# Editing a minibinder against RNA polymerase subunit sigma-24

A tyrosine, able to offer both an aromatic face and a hydrogen bond, sits between hydrophobic and charged side chains at this mostly helical site on RNA polymerase subunit sigma-24 from Micrococcales.

Target sequence: MELTRDEVVESLFREHYEGLLRLSYCLLGDRCSAEDVVKEAFCSLQSHWSTLRDRTAPLGYLRVSVLNLSRSRIRTLVRERSRPGWLEPSPPPDTSVSVVDRDEAHRLVEAVRALPRRQCEVIVCRYFLELSEAETASLLGLSTGSVKRHARRARATLLTTLEETR

Starting minibinder, 84 residues: NPHGRRFRVRMSREQMLRVRREVQKALNFSRVAFLIPAFLENALDAGDSEVVFTDEDIEVLRRILEAAGLPFEDVRRGMEELPQ

Modelled complex:
């Protein structure tokens, strides 16, 4: 028996909402915007369900949607942060983890967000989305050589930053 | 030692690839679970067959590999505790 659209979408929400939210937050630094992006990605999946080329890969659709929607929102957030009265972003999302685990997630997210933008995007694609170098290059509009270089630089910085807390 | 024990772990290229895949599949926003694939990728890029892990790293590896149904014993056989 084949699953309906609603059954698949509900399963994806239960299993992946937290990860998708953290993915968007790594890029945006704002919890409310990240929540909006993830909700918009799910709405987009529902609206485009009948046109999906491969209905066995809707998680891939969501991940790409979240990345693209997050990238699209960065310019808006930069402009908003330049205006008087801008408020500090919310803390990173935290679901079902202990206080110690919340601190670990926060340190990781902040270390990744402190990277130069291209390095941050490459790390998100390679480690959070598990995309290949070629898939990352295609998605970000970079050459595979640039992806490899950004990933190597990002790893060097993260190892230095995070090893001090090991 | 305030950082715990450290271990040098010898792994074949195939083991490194398999371990990296399983840790990445855990999709965990913990510092250790994110850094382990980065250490392995650096070793793979350099052609090294050894990676240094702490007690914390080893415990995370054990839990992830056992949850994935992979015997941690293969990793344990390659372990050598480093002096402090």
């Amino acid at each position: 028996m084949e699953l309906t659209r609603d059954e698949v979408v509900e399963s994806l929400f239960r299993e992946h909402y937290e990860g998708l939210l953290r993915l968007s937050y790594c890029l945006l630094g704002d919890r409310c915007s990240a929540e909006d992006v993830v909700k918009e990605a799910f709405c987009s999946l529902q609206s485009h369900w009948s046109t999906l080329r491969d209905r066995t890969a809707p998680l891939g659709y969501l991940r790409v949607s979240v990345l693209n929607l997050s990238r699209s929102r960065i310019r808006t957030l930069v402009r908003e942060r330049s205006r008087p009265g801008w408020l500090e972003p919310s803390p990173p999302p935290d679901t079902s983890v202990s206080v110690v685990d919340r601190d670990e997630a926060h340190r990781l997210v902040e270390a990744v967000r402190a990277l130069p933008r291209r390095q941050c995007e490459v790390i998100v694609c390679r480690y959070f989305l598990e995309l290949s170098e070629a898939e990352t290059a295609s998605l970000l509009g970079l050459s595979t050589g640039s992806v490899k270089r950004h990933a190597r630089r990002a790893r060097a910085t993260l190892l230095t930053t995070l090893e001090e807390t090991r | 030692n305030p950082h715990g024990r450290r271990f040098r772990v010898r792994m074949s290229r195939e083991q490194m690839l398999r371990v990296r895949r399983e840790v990445q599949k855990a999709l965990n926003f913990s510092r250790v679970a994110f850094l382990i694939p980065a250490f392995l990728e650096n070793a793979l890029d350099a052609g090294d067959s050894e990676v240094v892990f702490t007690d914390e790293d080893i415990e995370v590896l054990r839990r992830i590999l056992e949850a994935a149904g992979l015997p941690f014993e293969d990793v344990r056989r390659g372990m050598e505790e480093l002096p402090q």

That tyrosine is target Y127, and the binder meets it and its neighbours mainly through helix 2. Every structure and binding outcome here is computed, not measured. Each trial edits the incumbent, meaning the best design so far, and is judged against it. Edited positions always belong to the binder.

## Trial 1: F39N and D45W

Do F39N and D45W improve predicted recognition of the target?

Prediction: No, recognition worsens. In helix 2, binder F39 rests against target L159 and E163, while binder D45 forms a salt bridge with target R155. The variant cannot be placed reliably. Losing hydrophobic contact or the charge pair could be responsible, but the edits are not separated. The start remains the incumbent.

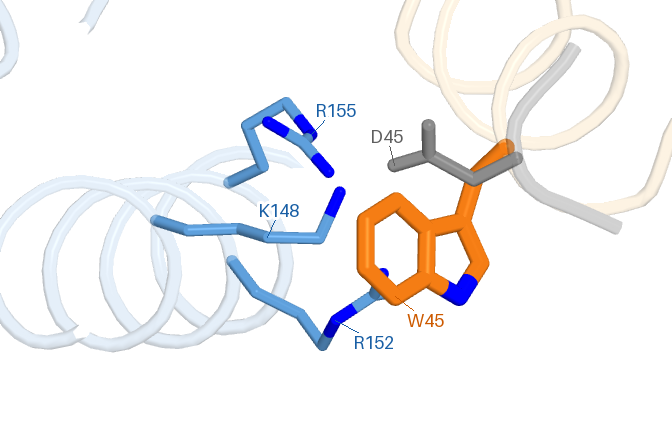
D45W, laid onto the earlier design's pose near target K148, R152 and R155, with the old side chain gray, the new one orange and target residues blue. Here and below, any dashes link polar atoms that lie close in one sampled model; the text counts only contacts that most of the models share.

## Trial 2: F34Y

Is the design expected to bind worse than the incumbent after F34Y?

Prediction: Yes, it binds worse, and the edit is dropped. Binder F34, in helix 2, nestles among target L108, I123, Y127 and L158. No dependable pose emerges with tyrosine, whose hydroxyl is probably costly to bury in such nonpolar surroundings.

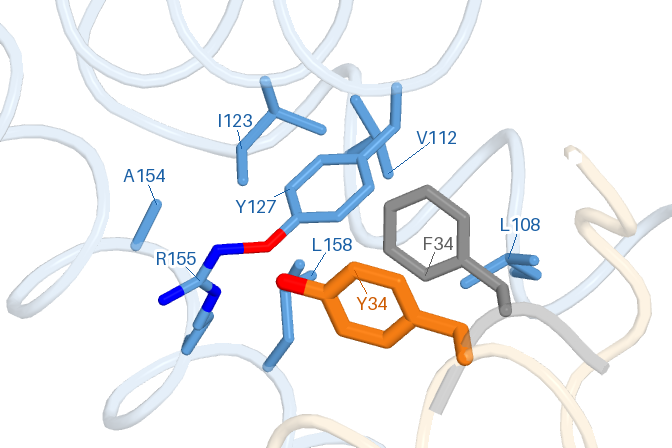
F34Y with target residues including L108, I123, Y127 and L158.

## Trial 3: R31Q and D45T

What is the modelled effect of R31Q with D45T on binding?

Prediction: Negative. In helix 2, binder R31 pairs with target E104 and lies against target L162 and R166, while binder D45 pairs with target R155. Neutral replacements cannot keep these salt bridges, a plausible cause, though the variant's placement is uncertain and neither edit can be blamed alone. Both are dropped.

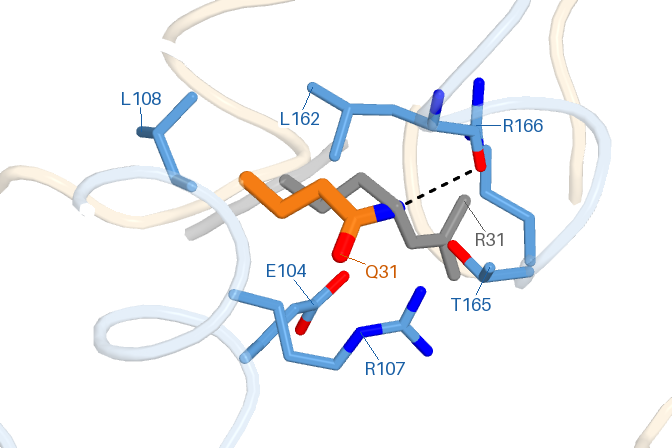
R31Q with target residues including E104, R107, L162 and R166.

## Trial 4: F34R

Can I order F34R without expecting to lose binding?

Prediction: No, binding likely drops. The edit puts a charge where the helix 2 phenylalanine meets the target's hydrophobic cluster, and the model finds no convincing arrangement. Together with F34Y, this suggests a pocket that disfavors polar groups. Binder F34 stays.

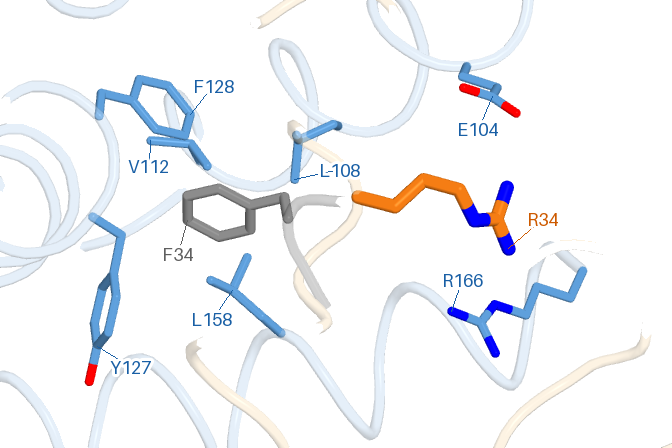
F34R with target residues including L108, Y127, F128 and L158.

## Trial 5: E41D and D45E

Do E41D and D45E confer better computed recognition?

Prediction: Yes, recognition improves, and both helix 2 edits enter the incumbent. Binder E41 forms salt bridges with target R126 and R155 but sits near the like charge of target E133. The shorter D41 sheds the bridges and that repulsion, keeps the hydrogen bond to target Y127, and lies against target Y127 and R155.

The longer binder E45 retains the bridge to target R155, although it now approaches target E133. The exchanged lengths may fit this charged patch better, but neither edit earns separate credit.

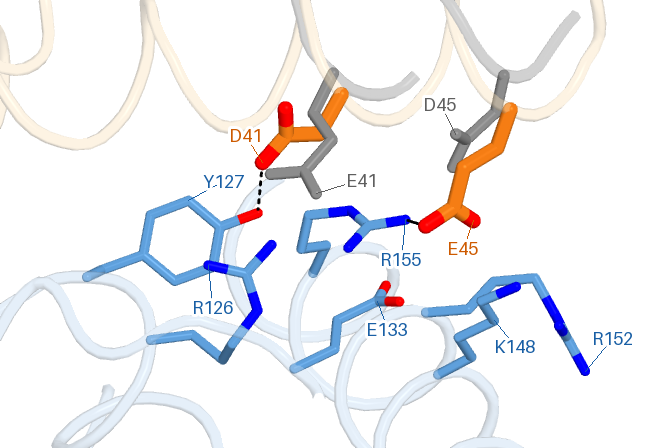
E41D and D45E with target residues including R126, Y127, E133 and R155.

## Trial 6: E56A

Does E56A make a weaker predicted binder than the incumbent?

Prediction: No, it binds about the same. Binder E56, in helix 3, lies near the negative charge of target E104, whereas alanine makes no lasting contact. Binder F39 and T54 also gain contact with target R166. The repulsion apparently costs little, and the edit is not kept.

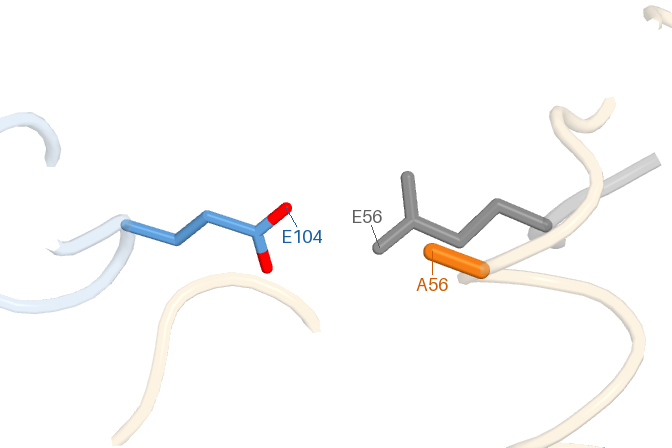
E56A with target E104.

## Trial 7: S30L and D41V

What is the computed effect of S30L with D41V on binding?

Prediction: Strongly negative, so neither is kept. Binder S30, in a loop, only grazes target L108, while binder D41 hydrogen-bonds to target Y127. Valine cannot make that bond, and leucine may crowd the loop. With both changed and no trustworthy pose, the cause remains open.

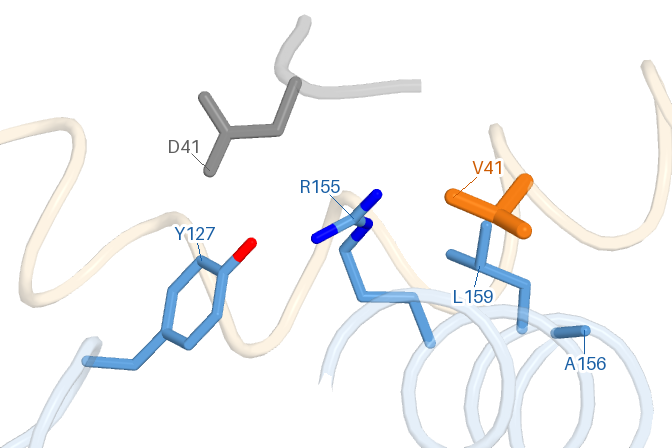
D41V, laid onto the earlier design's pose, with target Y127, R155, A156 and L159.

## Trial 8: T54D

Can I order T54D without a predicted loss of binding?

Prediction: Yes, binding should hold steady. On strand 2, binder T54 brushes target R166, and aspartate turns this into a salt bridge. The attraction may only repay the cost of drawing the charges away from water. The incumbent stands.

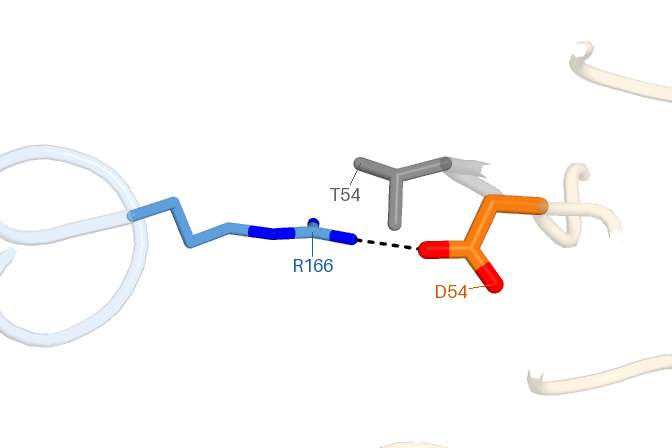
T54D with target R166.

## Trial 9: E56P

Does E56P improve modelled recognition of the target?

Prediction: No; recognition is essentially unaffected, and the edit is left out. Like alanine, proline removes the helix 3 charge near target E104 and finds no stable partner. Other contacts shift: for example, binder D41 gains a salt bridge with target R126 while binder D57 loses its bridge to target R166. Position 56 seems to contribute little.

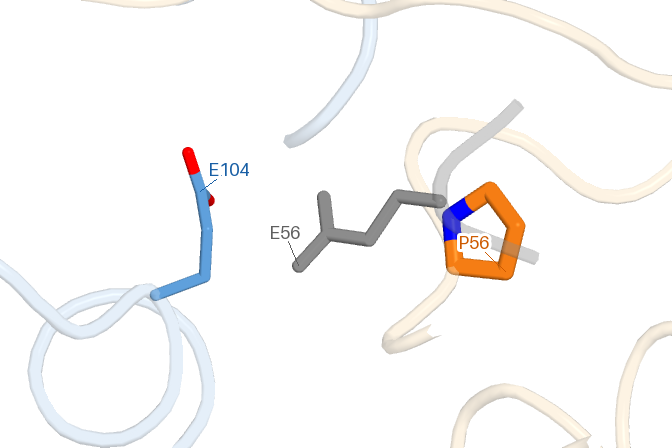
E56P with target E104.

## Trial 10: F29V and A38D

Is predicted binding worse than the incumbent's after F29V and A38D?

Prediction: Yes, far worse, and both are discarded. From its loop, binder F29 contacts target R22, C26, L108, V109 and F128. In helix 2, binder A38 fits against target R155 and L159. The variant has no well-defined placement. Valine may leave a gap, and aspartate may force charge into a tight space, but their shares are unknown.

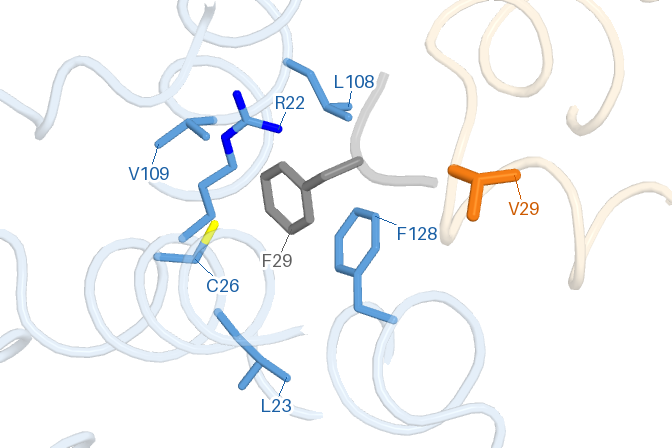
F29V, laid onto the earlier design's pose, with target residues including R22, C26, V109 and F128.

## Trial 11: N42H

Briefly, how is N42H expected to affect binding?

Prediction: Very negatively. Binder N42, in helix 2, hydrogen-bonds to target R155, and with histidine the complex is no longer reliably modelled. The larger ring may fail to fit or to reproduce that bond's geometry. Asparagine stays.

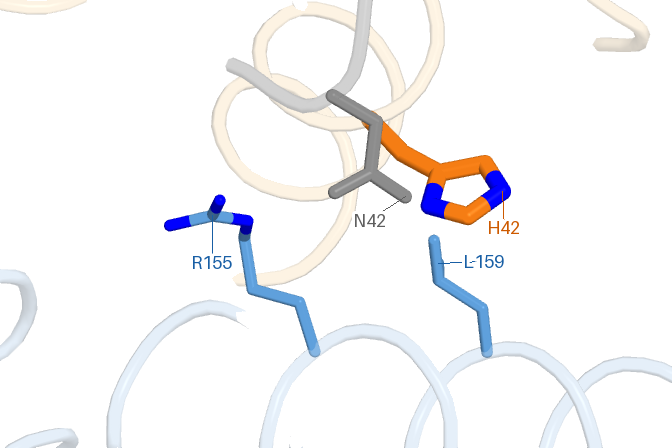
N42H with target R155 and L159.

## Trial 12: F39K

Can I order F39K and expect to keep binding?

Prediction: Yes, binding should improve greatly, and F39K joins the incumbent. In helix 2, phenylalanine lies against target L159 and E163. Lysine preserves the leucine contact and adds a salt bridge to the glutamate. A hydrocarbon stem with a charged tip probably suits this mixed surface, and the asparagine of trial 1 offers neither. The gain comes even though binder D57 loses its bridge to target R166 and nears the like charge of target E163.

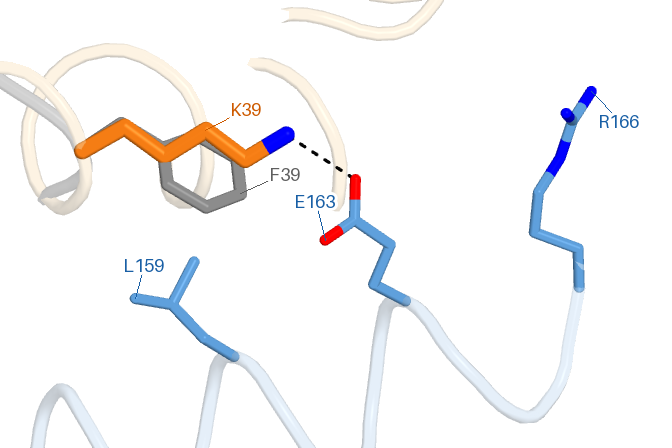
F39K with target L159, E163 and R166.

## Trial 13: N28G

Does N28G confer better predicted recognition?

Prediction: No; recognition stays about level. Binder N28, in a loop, skims target L108 and F128, and glycine makes no persistent contact. The side chain appears to add little, and the incumbent is unchanged.

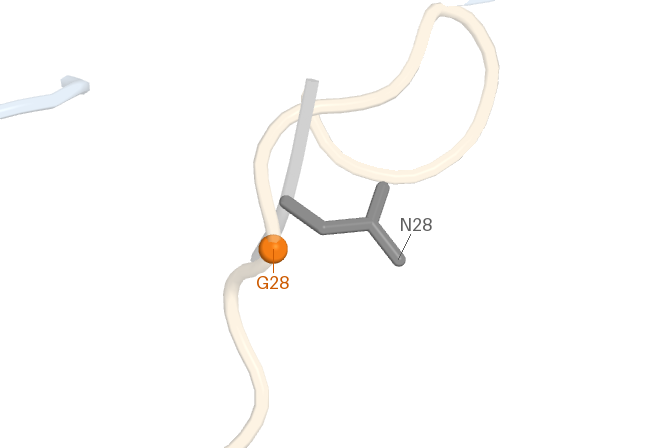
N28G, with no target residue close enough to be drawn.

## Trial 14: H3R

Is the H3R variant a poorer modelled binder than the incumbent?

Prediction: No, it binds about equally. Binder H3, in a loop near the chain's start, leans on target E164. Arginine forms no salt bridge with that acid and only just reaches target R166, which may be why the charge brings no benefit. The edit is set aside.

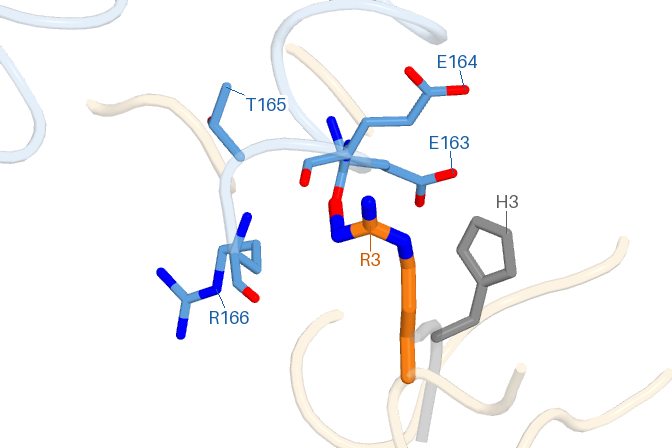
H3R with target E163, E164, T165 and R166.

## Trial 15: N42A

What is the predicted effect of N42A on binding?

Prediction: Negative. Alanine reduces this helix 2 hydrogen bond with target R155 to a faint contact. Since both a smaller and a larger replacement lose ground, asparagine's particular reach and polarity seem to matter. It is retained.

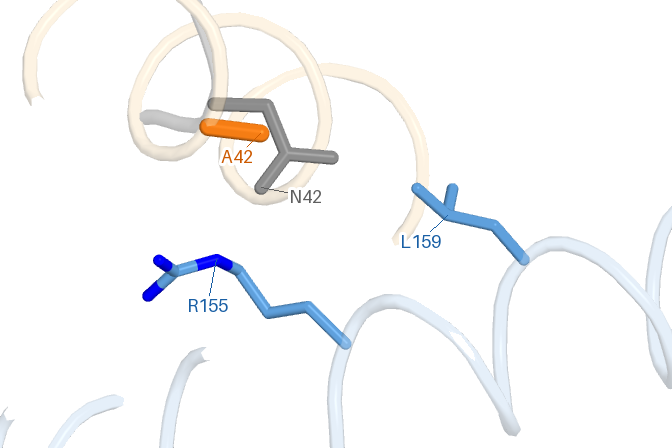
N42A with target R155 and L159.

## Trial 16: P37A

Can I order P37A without an expected cost to binding?

Prediction: Yes, binding should improve, and the edit is carried forward. Proline and alanine both rest against target Y127, so that contact alone does not explain the gain. Elsewhere, binder Q24 and R31 gain hydrogen bonds to the backbone of target Y127 and L162, respectively. Alanine restores a backbone NH and may let helix 2 settle more favorably.

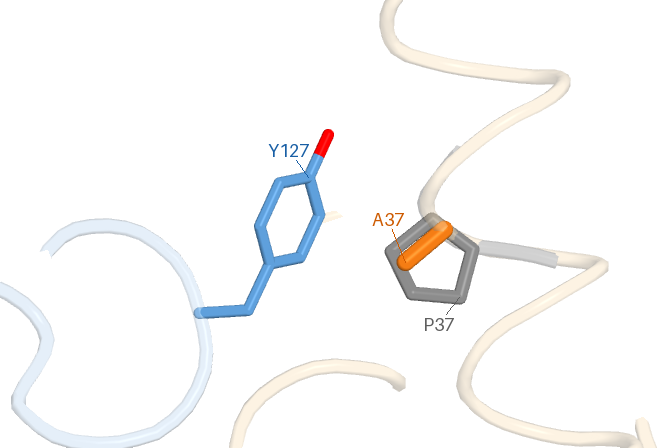
P37A with target Y127.

## Trial 17: N28G

Does N28G improve computed recognition with binder A37 in place?

Prediction: No; recognition is again about the same. A marginal loop contact with target R22 gives way to an equally light one with target F128, consistent with a peripheral position. The edit is not adopted.

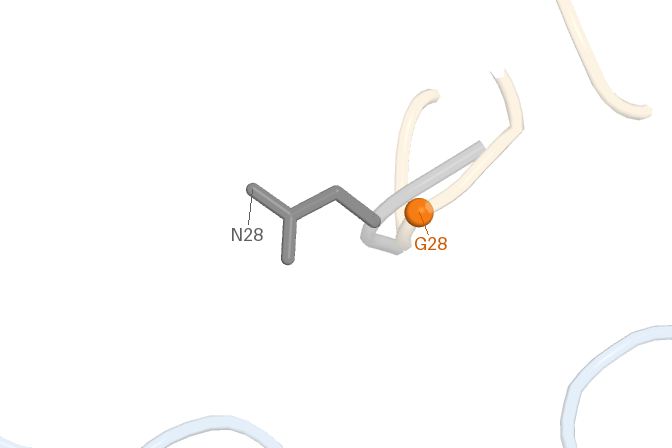
N28G, with no target residue within drawing range.

## The resulting design

The best design overall carries P37A, F39K, E41D and D45E. It is predicted to bind far better than the start, and its interface is modelled with confidence.

Final sequence: NPHGRRFRVRMSREQMLRVRREVQKALNFSRVAFLIAAKLDNALEAGDSEVVFTDEDIEVLRRILEAAGLPFEDVRRGMEELPQ

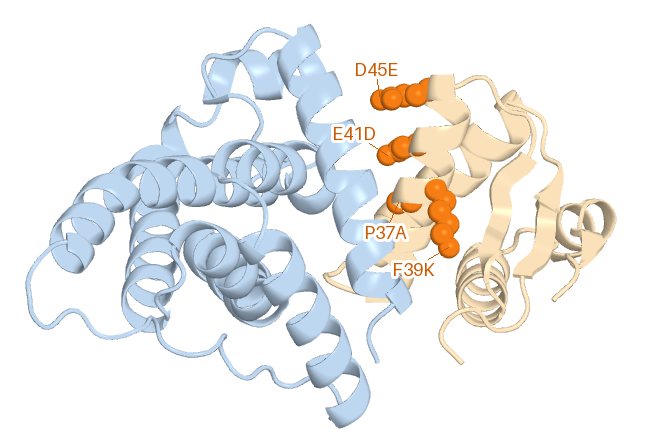
The whole final complex, with the target pale blue, the binder pale orange and side chains that differ from the start as orange spheres.

## What this target wants from a binder

The predictions favor a nonpolar centre: binder F34 among target L108, I123, Y127 and L158, supported by binder L35 against target L159 and L162 and binder F29 against target V109 and F128. Alanine is preferred to proline at binder position 37, and binder A38 fits closely beside it. Binder F29 and A38 are tested only together, and binder L35 not at all.

Around this centre, they favor polar side chains of suitable reach. Binder K39 spans target L159 and E163, and binder N42 hydrogen-bonds to target R155. Binder D41 and E45 are favored as a pair, the former bonding to target Y127 and the latter bridging to target R152 and R155 in the final model. Binder R31 pairs with target E104, though its own contribution is not isolated.

The predictions argue against hydroxyl or charged groups at binder position 34, against replacing binder N42, and against combined edits that strip charge from binder positions 31, 41 or 45. The edits tried at binder positions 3, 28, 54 and 56 change little, even when they add a salt bridge or remove a repulsion.